Biochemist: The target is a DUF3221 domain-containing protein from Bacillus: MKDSYNQNKTTAPFSKKGILLCKEETSLLLINNKTPLKSDDSLNTHLLIDKYKDDLIIIDLTKVDSKELSQGQTIEIWFDELQESFPPKATVEKYKIIMDKNK

The starting antibody Fv is: VH: EVKLLESGGGLVKPGGSLKLSCTASGITSEGPYSSWVRQIPEKRLEWVASIILGENIPYPDSVAGRFTISRDNVRNILYLQMSSLRSEDTALYYCARAYSKLYWGQGTLVTVSS VL: DIVMTQAAFSNPVTLGTSASISCRSTKSLLSSDGSNLLYWYLQKPGQSPQLLIYQGSNRLSGVPNRFSSSGSGTDFTLRISRVEAEDVGVYYCAQKHNGRTTFGGGTKLEIK

Predicted structure:
């Protein structure tokens, strides 16, 4: 029951796992196995981008129901639209919450 | 300071193979963008291959099936494996990688000639 | 596929005046979020290319504000105010979509 059921959903050319840094106007995914500090909760988007530089993705959640997402969650995203900005921007087609150990 | 250095170019006969390397110093991050771009001197630039966010991007028709981009993230080396080389592949091959900025190497020359 | 078209030479300019370099694509570069997937590069003589402008009009950090890009969809213009001698080189526009890149043929900026 494995590969045949999900080709339309999991064959999106790109996927990435990281920790969600959910800010009001901009959602960021911290990738490359980096873990945010609790003090990072006070940083705005510009300061987060300056601190983490190349370990961030801007994620566009307009195509998904994001009500269950909160800052600090480890998530996996699937996307088929990528813009080469600084940081890169991905339009999320699907996500999965991996764990809720952030307390 | 980030510096990129390409190597592995040279003279090769049609049908031959080469593997290009791009080493990076001054940073250990994987970076979101890694690319090979080629240029015949004083001619247009041509994108050849990319890895973006860890994913290999579908190749342009000119090199698809013949070239493979790969990355050693531990040693921070970007590779381009080239096979079935043609005279049209003769060019200066640049490595381009984005860390906090976009960096380019100086290029390594590949000459495919009988 | 998309073709990016540039004239091979700009009109020669006097130092300190403005130059304009045009780029045309065969398909619209406007994305659904309103950004244009257009990029500008400069290759100075004997150097590798460098990115100046990404996604339509955004200057890369460290690029002087005398460089600007305008236009949307299929027609774009790079403007260089107060041209300096170090601005000499070939300017390439490019389209980037989902990681795939198409470069224009390049426009050589010449000083009178």
């Amino acid at each position: 029951m494995k590969d045949s059921y999900n080709q339309n959903k999991t064959t999106a050319p790109f996927s990435k796992k990281g920790i969600l840094l959910c800010k009001e106007e901009t959602s960021l995914l911290l990738i490359n196995n980096k873990t945010p500090l609790k003090s990072d909760d006070s940083l705005n988007t510009h300061l987060l981008i300056d601190k983490y530089k190349d370990d961030l993705i801007i994620i566009d959640l307009t195509k998904v129901d994001s009500k269950e997402l909160s800052q600090g969650q480890t998530i996996e995203i699937w996307f088929d639209e990528l813009q080469e900005s600084f940081p890169p921007k991905a339009t999320v087609e699907k996500y999965k919450i991996i764990m809720d150990k952030n307390k | 300071e980030v510096k990129l250095l390409e190597s592995g170019g040279g003279l090769v006969k049609p049908g031959g193979s080469l593997k290009l390397s791009c080493t990076a110093s001054g940073i250990t991050s994987e970076g979101p963008y890694s690319s090979w771009v080629r240029q015949i001197p004083e001619k247009r630039l041509e994108w050849v291959a990319s890895i973006i966010l860890g994913e290999n991007i579908p190749y342009p028709d000119s090199v698809a099936g013949r070239f493979t981009i790969s990355r050693d993230n531990v040693r921070n080396i970007l590779y381009l494996q080239m096979s079935s080389l043609r005279s049209e592949d003769t060019a200066l091959y640049y490595c381009a990688r984005a860390y906090s900025k976009l960096y380019w190497g100086q290029g390594t020359l590949v000459t495919v000639s009988s | 596929d998309i073709v990016m078209t540039q004239a091979a030479f700009s009109n020669p300019v006097t130092l300190g005046t403005s130059a304009s370099i045009s780029c045309r694509s065969t398909k619209s570069l406007l994305s659904s979020d309103g950004s244009n997937l257009l990029y500008w590069y400069l290759q100075k003589p004997g150097q590798s290319p460098q990115l100046l402008i990404y996604q339509g009009s955004n200057r890369l950090s460290g690029v002087p504000n005398r460089f600007s890009s305008s236009g949307s969809g299929t027609d774009f213009t790079l403007r260089i105010s107060r041209v300096e001698a170090e601005d000499v080189g070939v300017y390439y526009c490019a389209q980037k979509h989902n990681g795939r890149t198409t470069f224009g043929g390049g426009t050589k900026l010449e000083i009178k």

Structural biologist: All structures and binding effects here are computed, not measured.

Biochemist: Numbering each chain sequentially, with H: and L: marking the antibody's heavy and light chains and no prefix for the target, what does H:G54R + L:S35N do?

Structural biologist: Predicted affinity falls, so the starting design remains the running best. Position H:54, in CDR-H2, makes no lasting contact as glycine or arginine, and L:Asn35 in CDR-L1 hydrogen-bonds to target Gln83 just as serine does. Elsewhere, H:Tyr33 gains Leu82 but loses its hold on Ser85 and Phe86. That may be the cost, though neither mutation can be blamed alone.

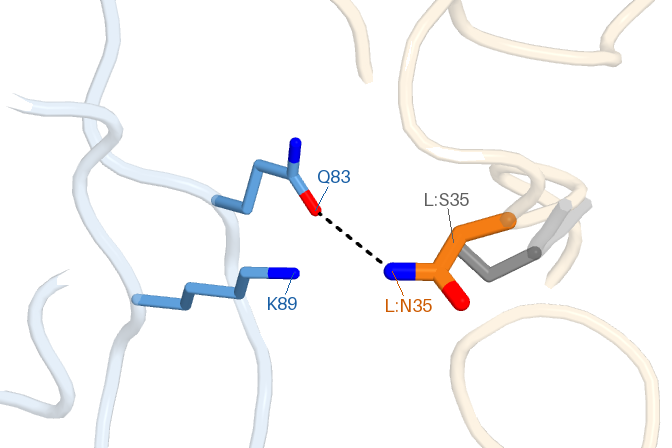
L:S35N beside target Gln83 and Lys89, with the old side chain gray, the new one orange and target residues blue. These views use one predicted model apiece and draw its polar contacts as dashes; the description keeps to bonds found in a majority of the models.

Biochemist: What about H:L53I + H:S100Y?

Structural biologist: Predicted affinity is about unchanged, and the pair is not kept. In CDR-H2, isoleucine preserves leucine's hydrophobic contacts with target Ile57, Phe79 and Pro88, but the backbone hydrogen bond to Lys16 disappears. In CDR-H3, tyrosine retains serine's contacts with Lys53 and Asp54 and adds a hydrogen bond to Asp50. Gain and loss may cancel.

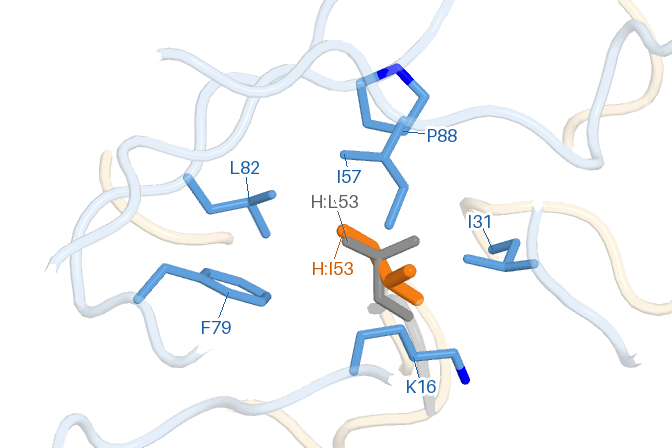
H:L53I among target Lys16, Ile57, Phe79 and Pro88.

Biochemist: And H:S29H + L:K96H?

Structural biologist: This variant is less likely to bind, by the model. Either residue at H:29 only grazes the target. In CDR-L3, L:Lys96 lies against Glu84 and forms a salt bridge with it. Histidine, shorter and mostly neutral, keeps the packing without the bridge, a plausible cause that this pair doesn't isolate.

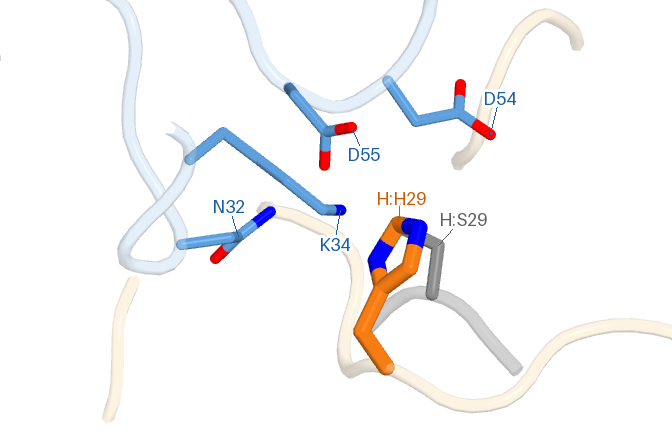
H:S29H near target Asn32, Lys34, Asp54 and Asp55.

Biochemist: How does H:A98T fare?

Structural biologist: It is predicted to stabilize the complex and becomes the running best. This CDR-H3 alanine only brushes target Asp54 and Phe86, and threonine only brushes Asp54, so the contacts don't explain the gain.

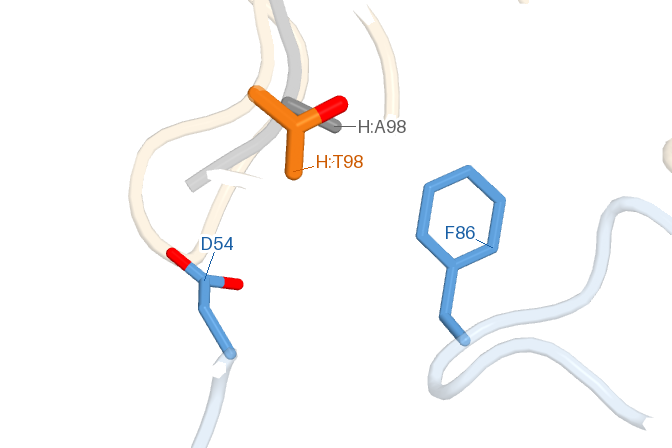
H:A98T with target Asp54 and Phe86.

Biochemist: On that background, what happens with L:K96R?

Structural biologist: Predicted affinity falls, so lysine stays. Arginine keeps the salt bridge to target Glu84 but no longer packs against it, and L:Leu37 loses contact with Gln83. Taken with the histidine variant, this suggests that the site needs both charge and fit, which lysine supplies together.

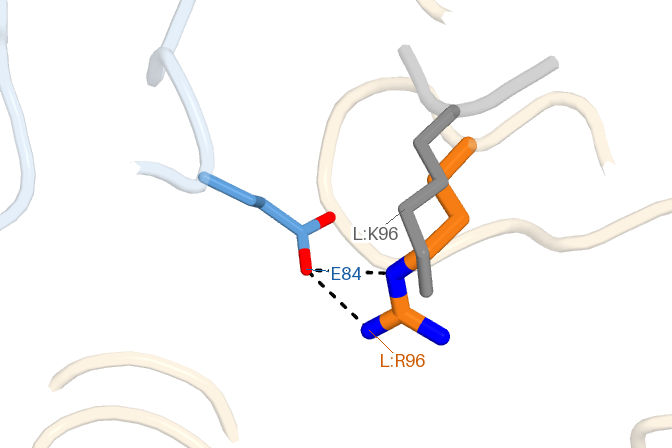
L:K96R beside target Glu84.

Biochemist: What does L:Y54I do?

Structural biologist: Predicted affinity rises, and the mutation joins H:A98T in the running best. This framework position rests against target Ser85 and Phe86 as either residue. Around it, H:Thr98 now meets Phe86, H:Tyr33 packs against Ser85 and L:Ser31 hydrogen-bonds to Glu81, although H:Ile52 and L:Gln55 lose some packing. Perhaps the smaller side chain lets the target loop settle better between the chains.

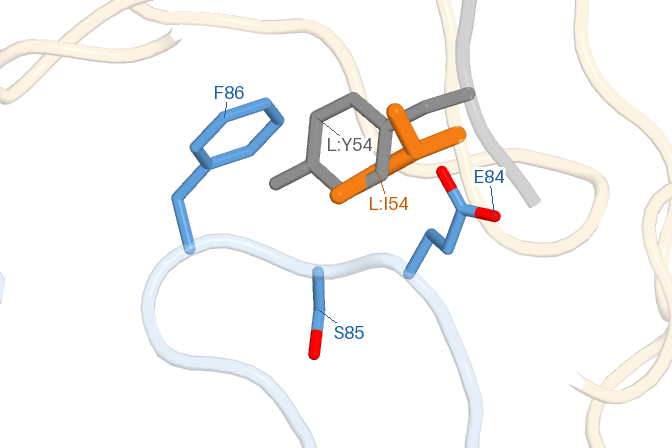
L:Y54I alongside target Glu84, Ser85 and Phe86.

Biochemist: And H:P32Y?

Structural biologist: It is predicted to destabilize the complex and is dropped. The CDR-H1 proline sits against target Asp54 and Pro88. Tyrosine keeps those, reaches Leu56, Ile57 and Pro87, and hydrogen-bonds to the backbone of Lys53 and Leu56. The richer contacts don't account for the result; proline's rigidity may help shape the loop.

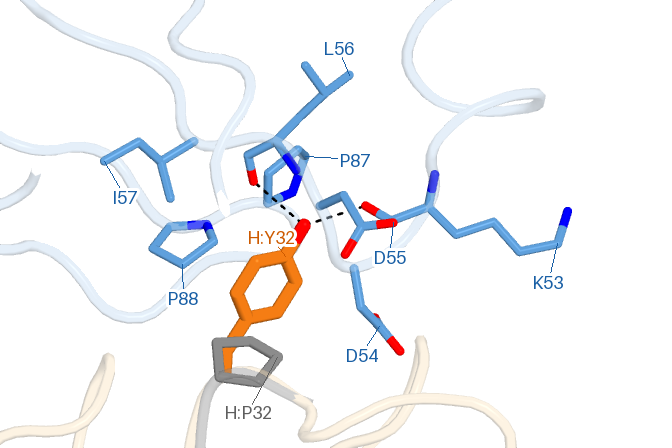
H:P32Y among target Lys53, Asp54, Leu56, Ile57, Pro87 and Pro88.

Biochemist: What comes of L:L60W?

Structural biologist: By the model, the variant is less likely to bind, so leucine remains. Both residues touch target Phe86 from CDR-L2, but with tryptophan, L:Leu51 and L:Ile54 lose their contact with that ring. The bulky indole probably disrupts a hydrophobic pocket that smaller side chains form together.

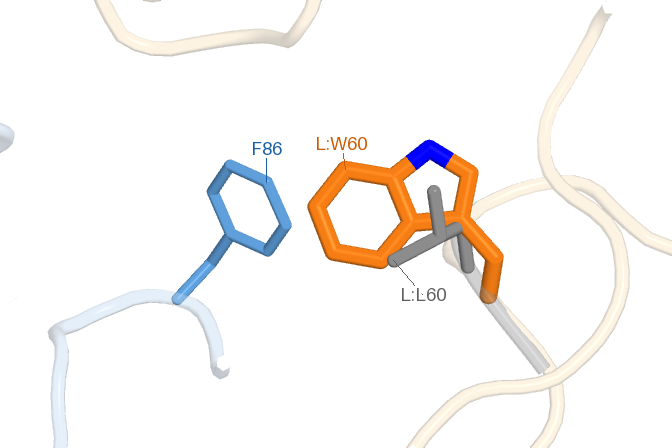
L:L60W next to target Phe86.

Biochemist: How about L:G99E?

Structural biologist: Predicted affinity falls, and the running best stands. The CDR-L3 glycine hardly reaches target Glu84, whereas glutamate contacts Phe14 and Leu82 and hydrogen-bonds to the Leu82 backbone. However, neighboring L:Asn98 loses its hydrogen bonds to the backbone of Asp80 and Leu82. The new contacts seem to displace more useful ones.

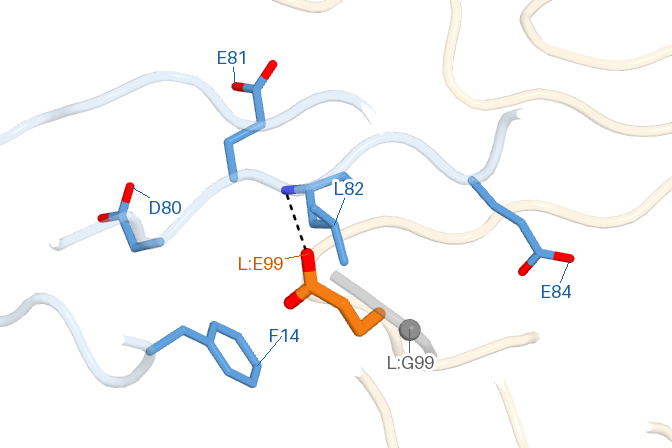
L:G99E with target Phe14, Asp80, Leu82 and Glu84.

Biochemist: What is the effect of H:E55P?

Structural biologist: It is predicted to destabilize the complex severely, so glutamate stays. That CDR-H2 residue lies against target Phe14, while proline only skims Pro13 and Ser15. Farther off, H:Pro32 loses Asp54, and H:Tyr33 stops packing against Ser85 and Phe86. Proline's restricted backbone may distort CDR-H2 and disturb the adjacent loop.

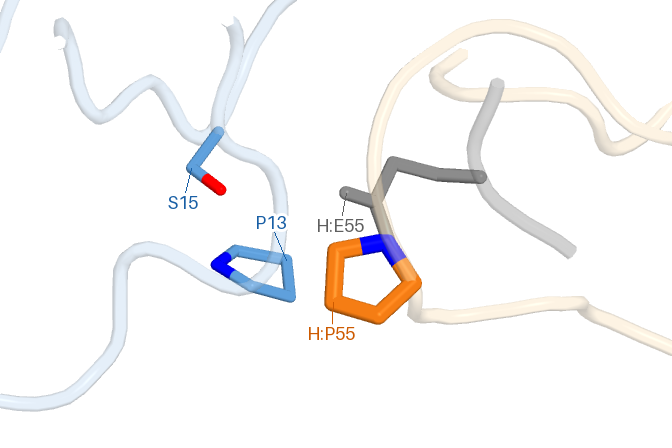
H:E55P near target Pro13 and Ser15, with the old binder laid onto the new pose.

Biochemist: And H:P32Y + H:T98K?

Structural biologist: Predicted affinity falls sharply, and neither is kept. H:Tyr32 retains proline's partners and adds target Leu82 and a hydrogen bond to the Ser85 backbone. H:Lys98 touches Phe86, as threonine does, and adds a salt bridge to Glu84. But the binding pose moves, and H:Tyr33 loses Ser85 and Phe86. Since H:P32Y alone costs less, lysine probably adds harm, at least in this combination.

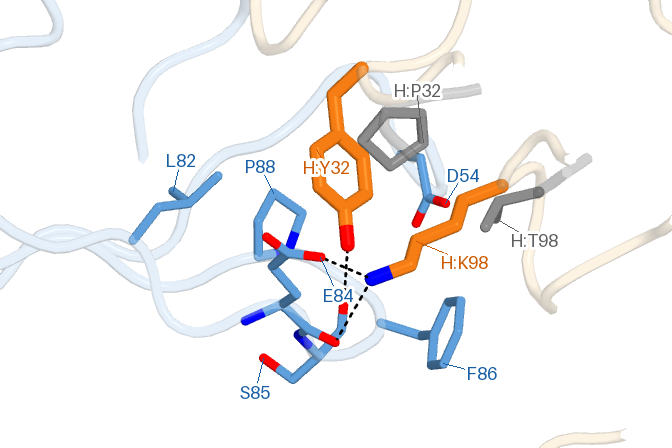
H:P32Y + H:T98K among target Asp54, Leu82, Glu84, Ser85, Phe86 and Pro88.

Biochemist: What happens with H:Y33D + L:I54A?

Structural biologist: This variant is far less likely to bind, by the model, and is set aside. In the running best, H:Tyr33 lies along target Glu84, Ser85, Phe86 and Pro88 and hydrogen-bonds to the Ser85 backbone, while L:Ile54 meets the same loop. The variant cannot be placed reliably, so its contacts are unknown. Removing both packing surfaces and putting a negative charge near Glu84 could plausibly undo the interface.

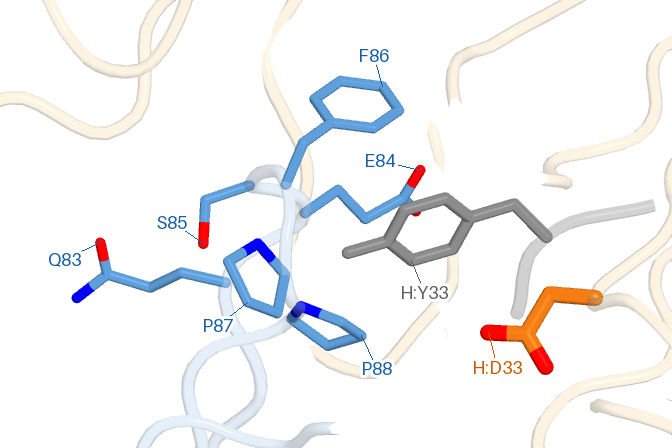
H:Y33D near target Gln83 through Pro88, with the variant laid onto the earlier design's pose.

Biochemist: And H:Y33T by itself?

Structural biologist: Predicted affinity falls steeply, so tyrosine is retained. Its broad packing and hydrogen bond give way to threonine's faint contact with target Glu84. This single mutation isolates the position, and suggests that a small hydroxyl-bearing residue cannot replace the aromatic ring's reach and surface.

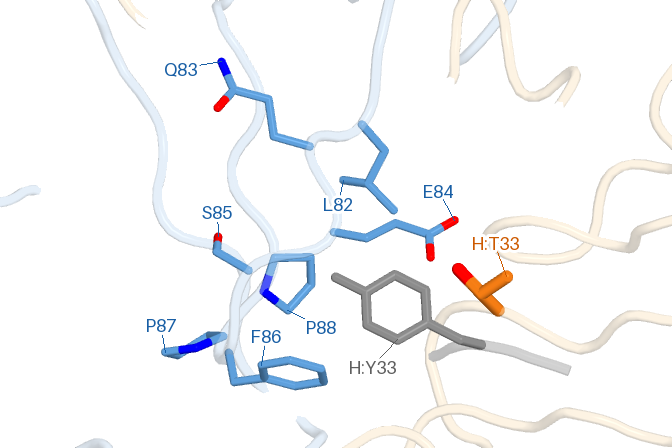
H:Y33T beside target Leu82 through Pro88.

Biochemist: What does H:I52L do?

Structural biologist: The variant is about as likely to bind, by the model, and the running best is unchanged. By now this CDR-H2 isoleucine is only marginally in contact with target Leu82 and Glu84. Leucine packs against Leu82, as does H:Leu53 next door, but to no evident benefit.

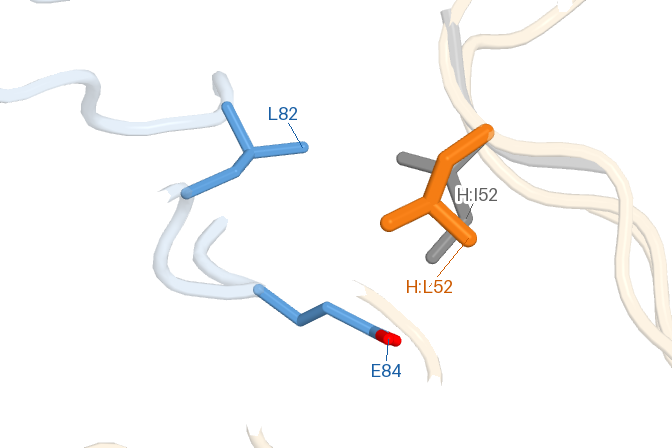
H:I52L with target Leu82 and Glu84.

Biochemist: How does H:S100F + L:S32H fare?

Structural biologist: The pair is predicted to stabilize the complex, and both enter the running best. Phenylalanine keeps serine's backbone hydrogen bond to target Asp54 and adds packing against Lys53 and Asp54. In CDR-L1, where serine scarcely reaches Glu81, histidine hydrogen-bonds to Asp60 and Thr91 and rests against Lys63 and Thr91. These additions apparently outweigh L:Asp33 coming close to the similarly charged Asp60, but neither mutation can be credited alone.

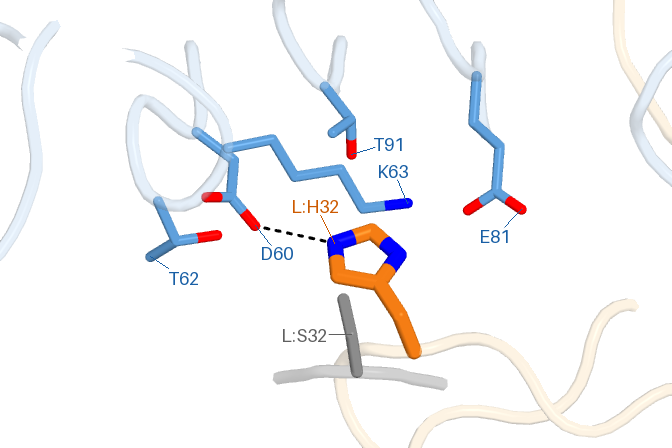
L:S32H among target Asp60, Lys63, Glu81 and Thr91.

Biochemist: Which design is best overall?

Structural biologist: The one carrying H:A98T + H:S100F + L:S32H + L:Y54I, with a confidently modelled interface and predicted affinity far above the start: VH: EVKLLESGGGLVKPGGSLKLSCTASGITSEGPYSSWVRQIPEKRLEWVASIILGENIPYPDSVAGRFTISRDNVRNILYLQMSSLRSEDTALYYCARTYFKLYWGQGTLVTVSS VL: DIVMTQAAFSNPVTLGTSASISCRSTKSLLSHDGSNLLYWYLQKPGQSPQLLIIQGSNRLSGVPNRFSSSGSGTDFTLRISRVEAEDVGVYYCAQKHNGRTTFGGGTKLEIK

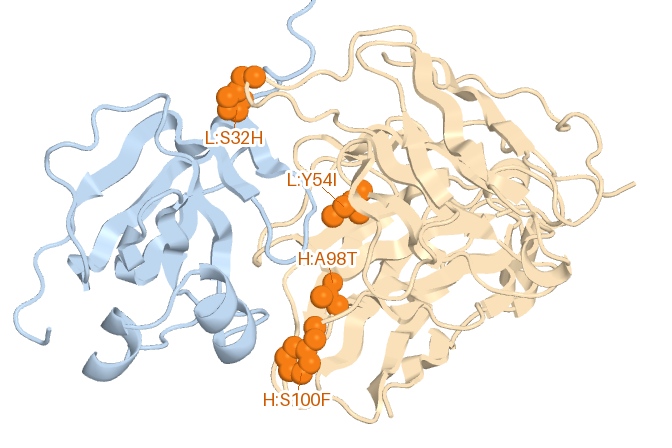
The whole final complex, with the target pale blue, the binder pale orange and side chains that differ from the start as orange spheres.

Biochemist: So what does this target want from a binder?

Structural biologist: The predictions favor a close fit around the target's stretch from Gln83 to Pro88. That means tyrosine at H:33, lysine at L:96 for Glu84, and polar partners such as L:Ser35 and L:Gln55 for Gln83. Phe86 is best surrounded by the medium-sized aliphatic residues L:Leu51, L:Ile54 and L:Leu60, with threonine at H:98. Beyond that core, they favor phenylalanine at H:100 together with histidine at L:32.

They disfavor shrinking H:Tyr33, crowding Phe86 with tryptophan, and replacing L:Lys96 even with arginine. They also disfavor changes that may reshape the antibody's loops: removing H:Pro32 or L:Gly99, or adding proline at H:55. Extra contacts alone don't ensure higher predicted affinity, particularly when neighboring residues lose theirs.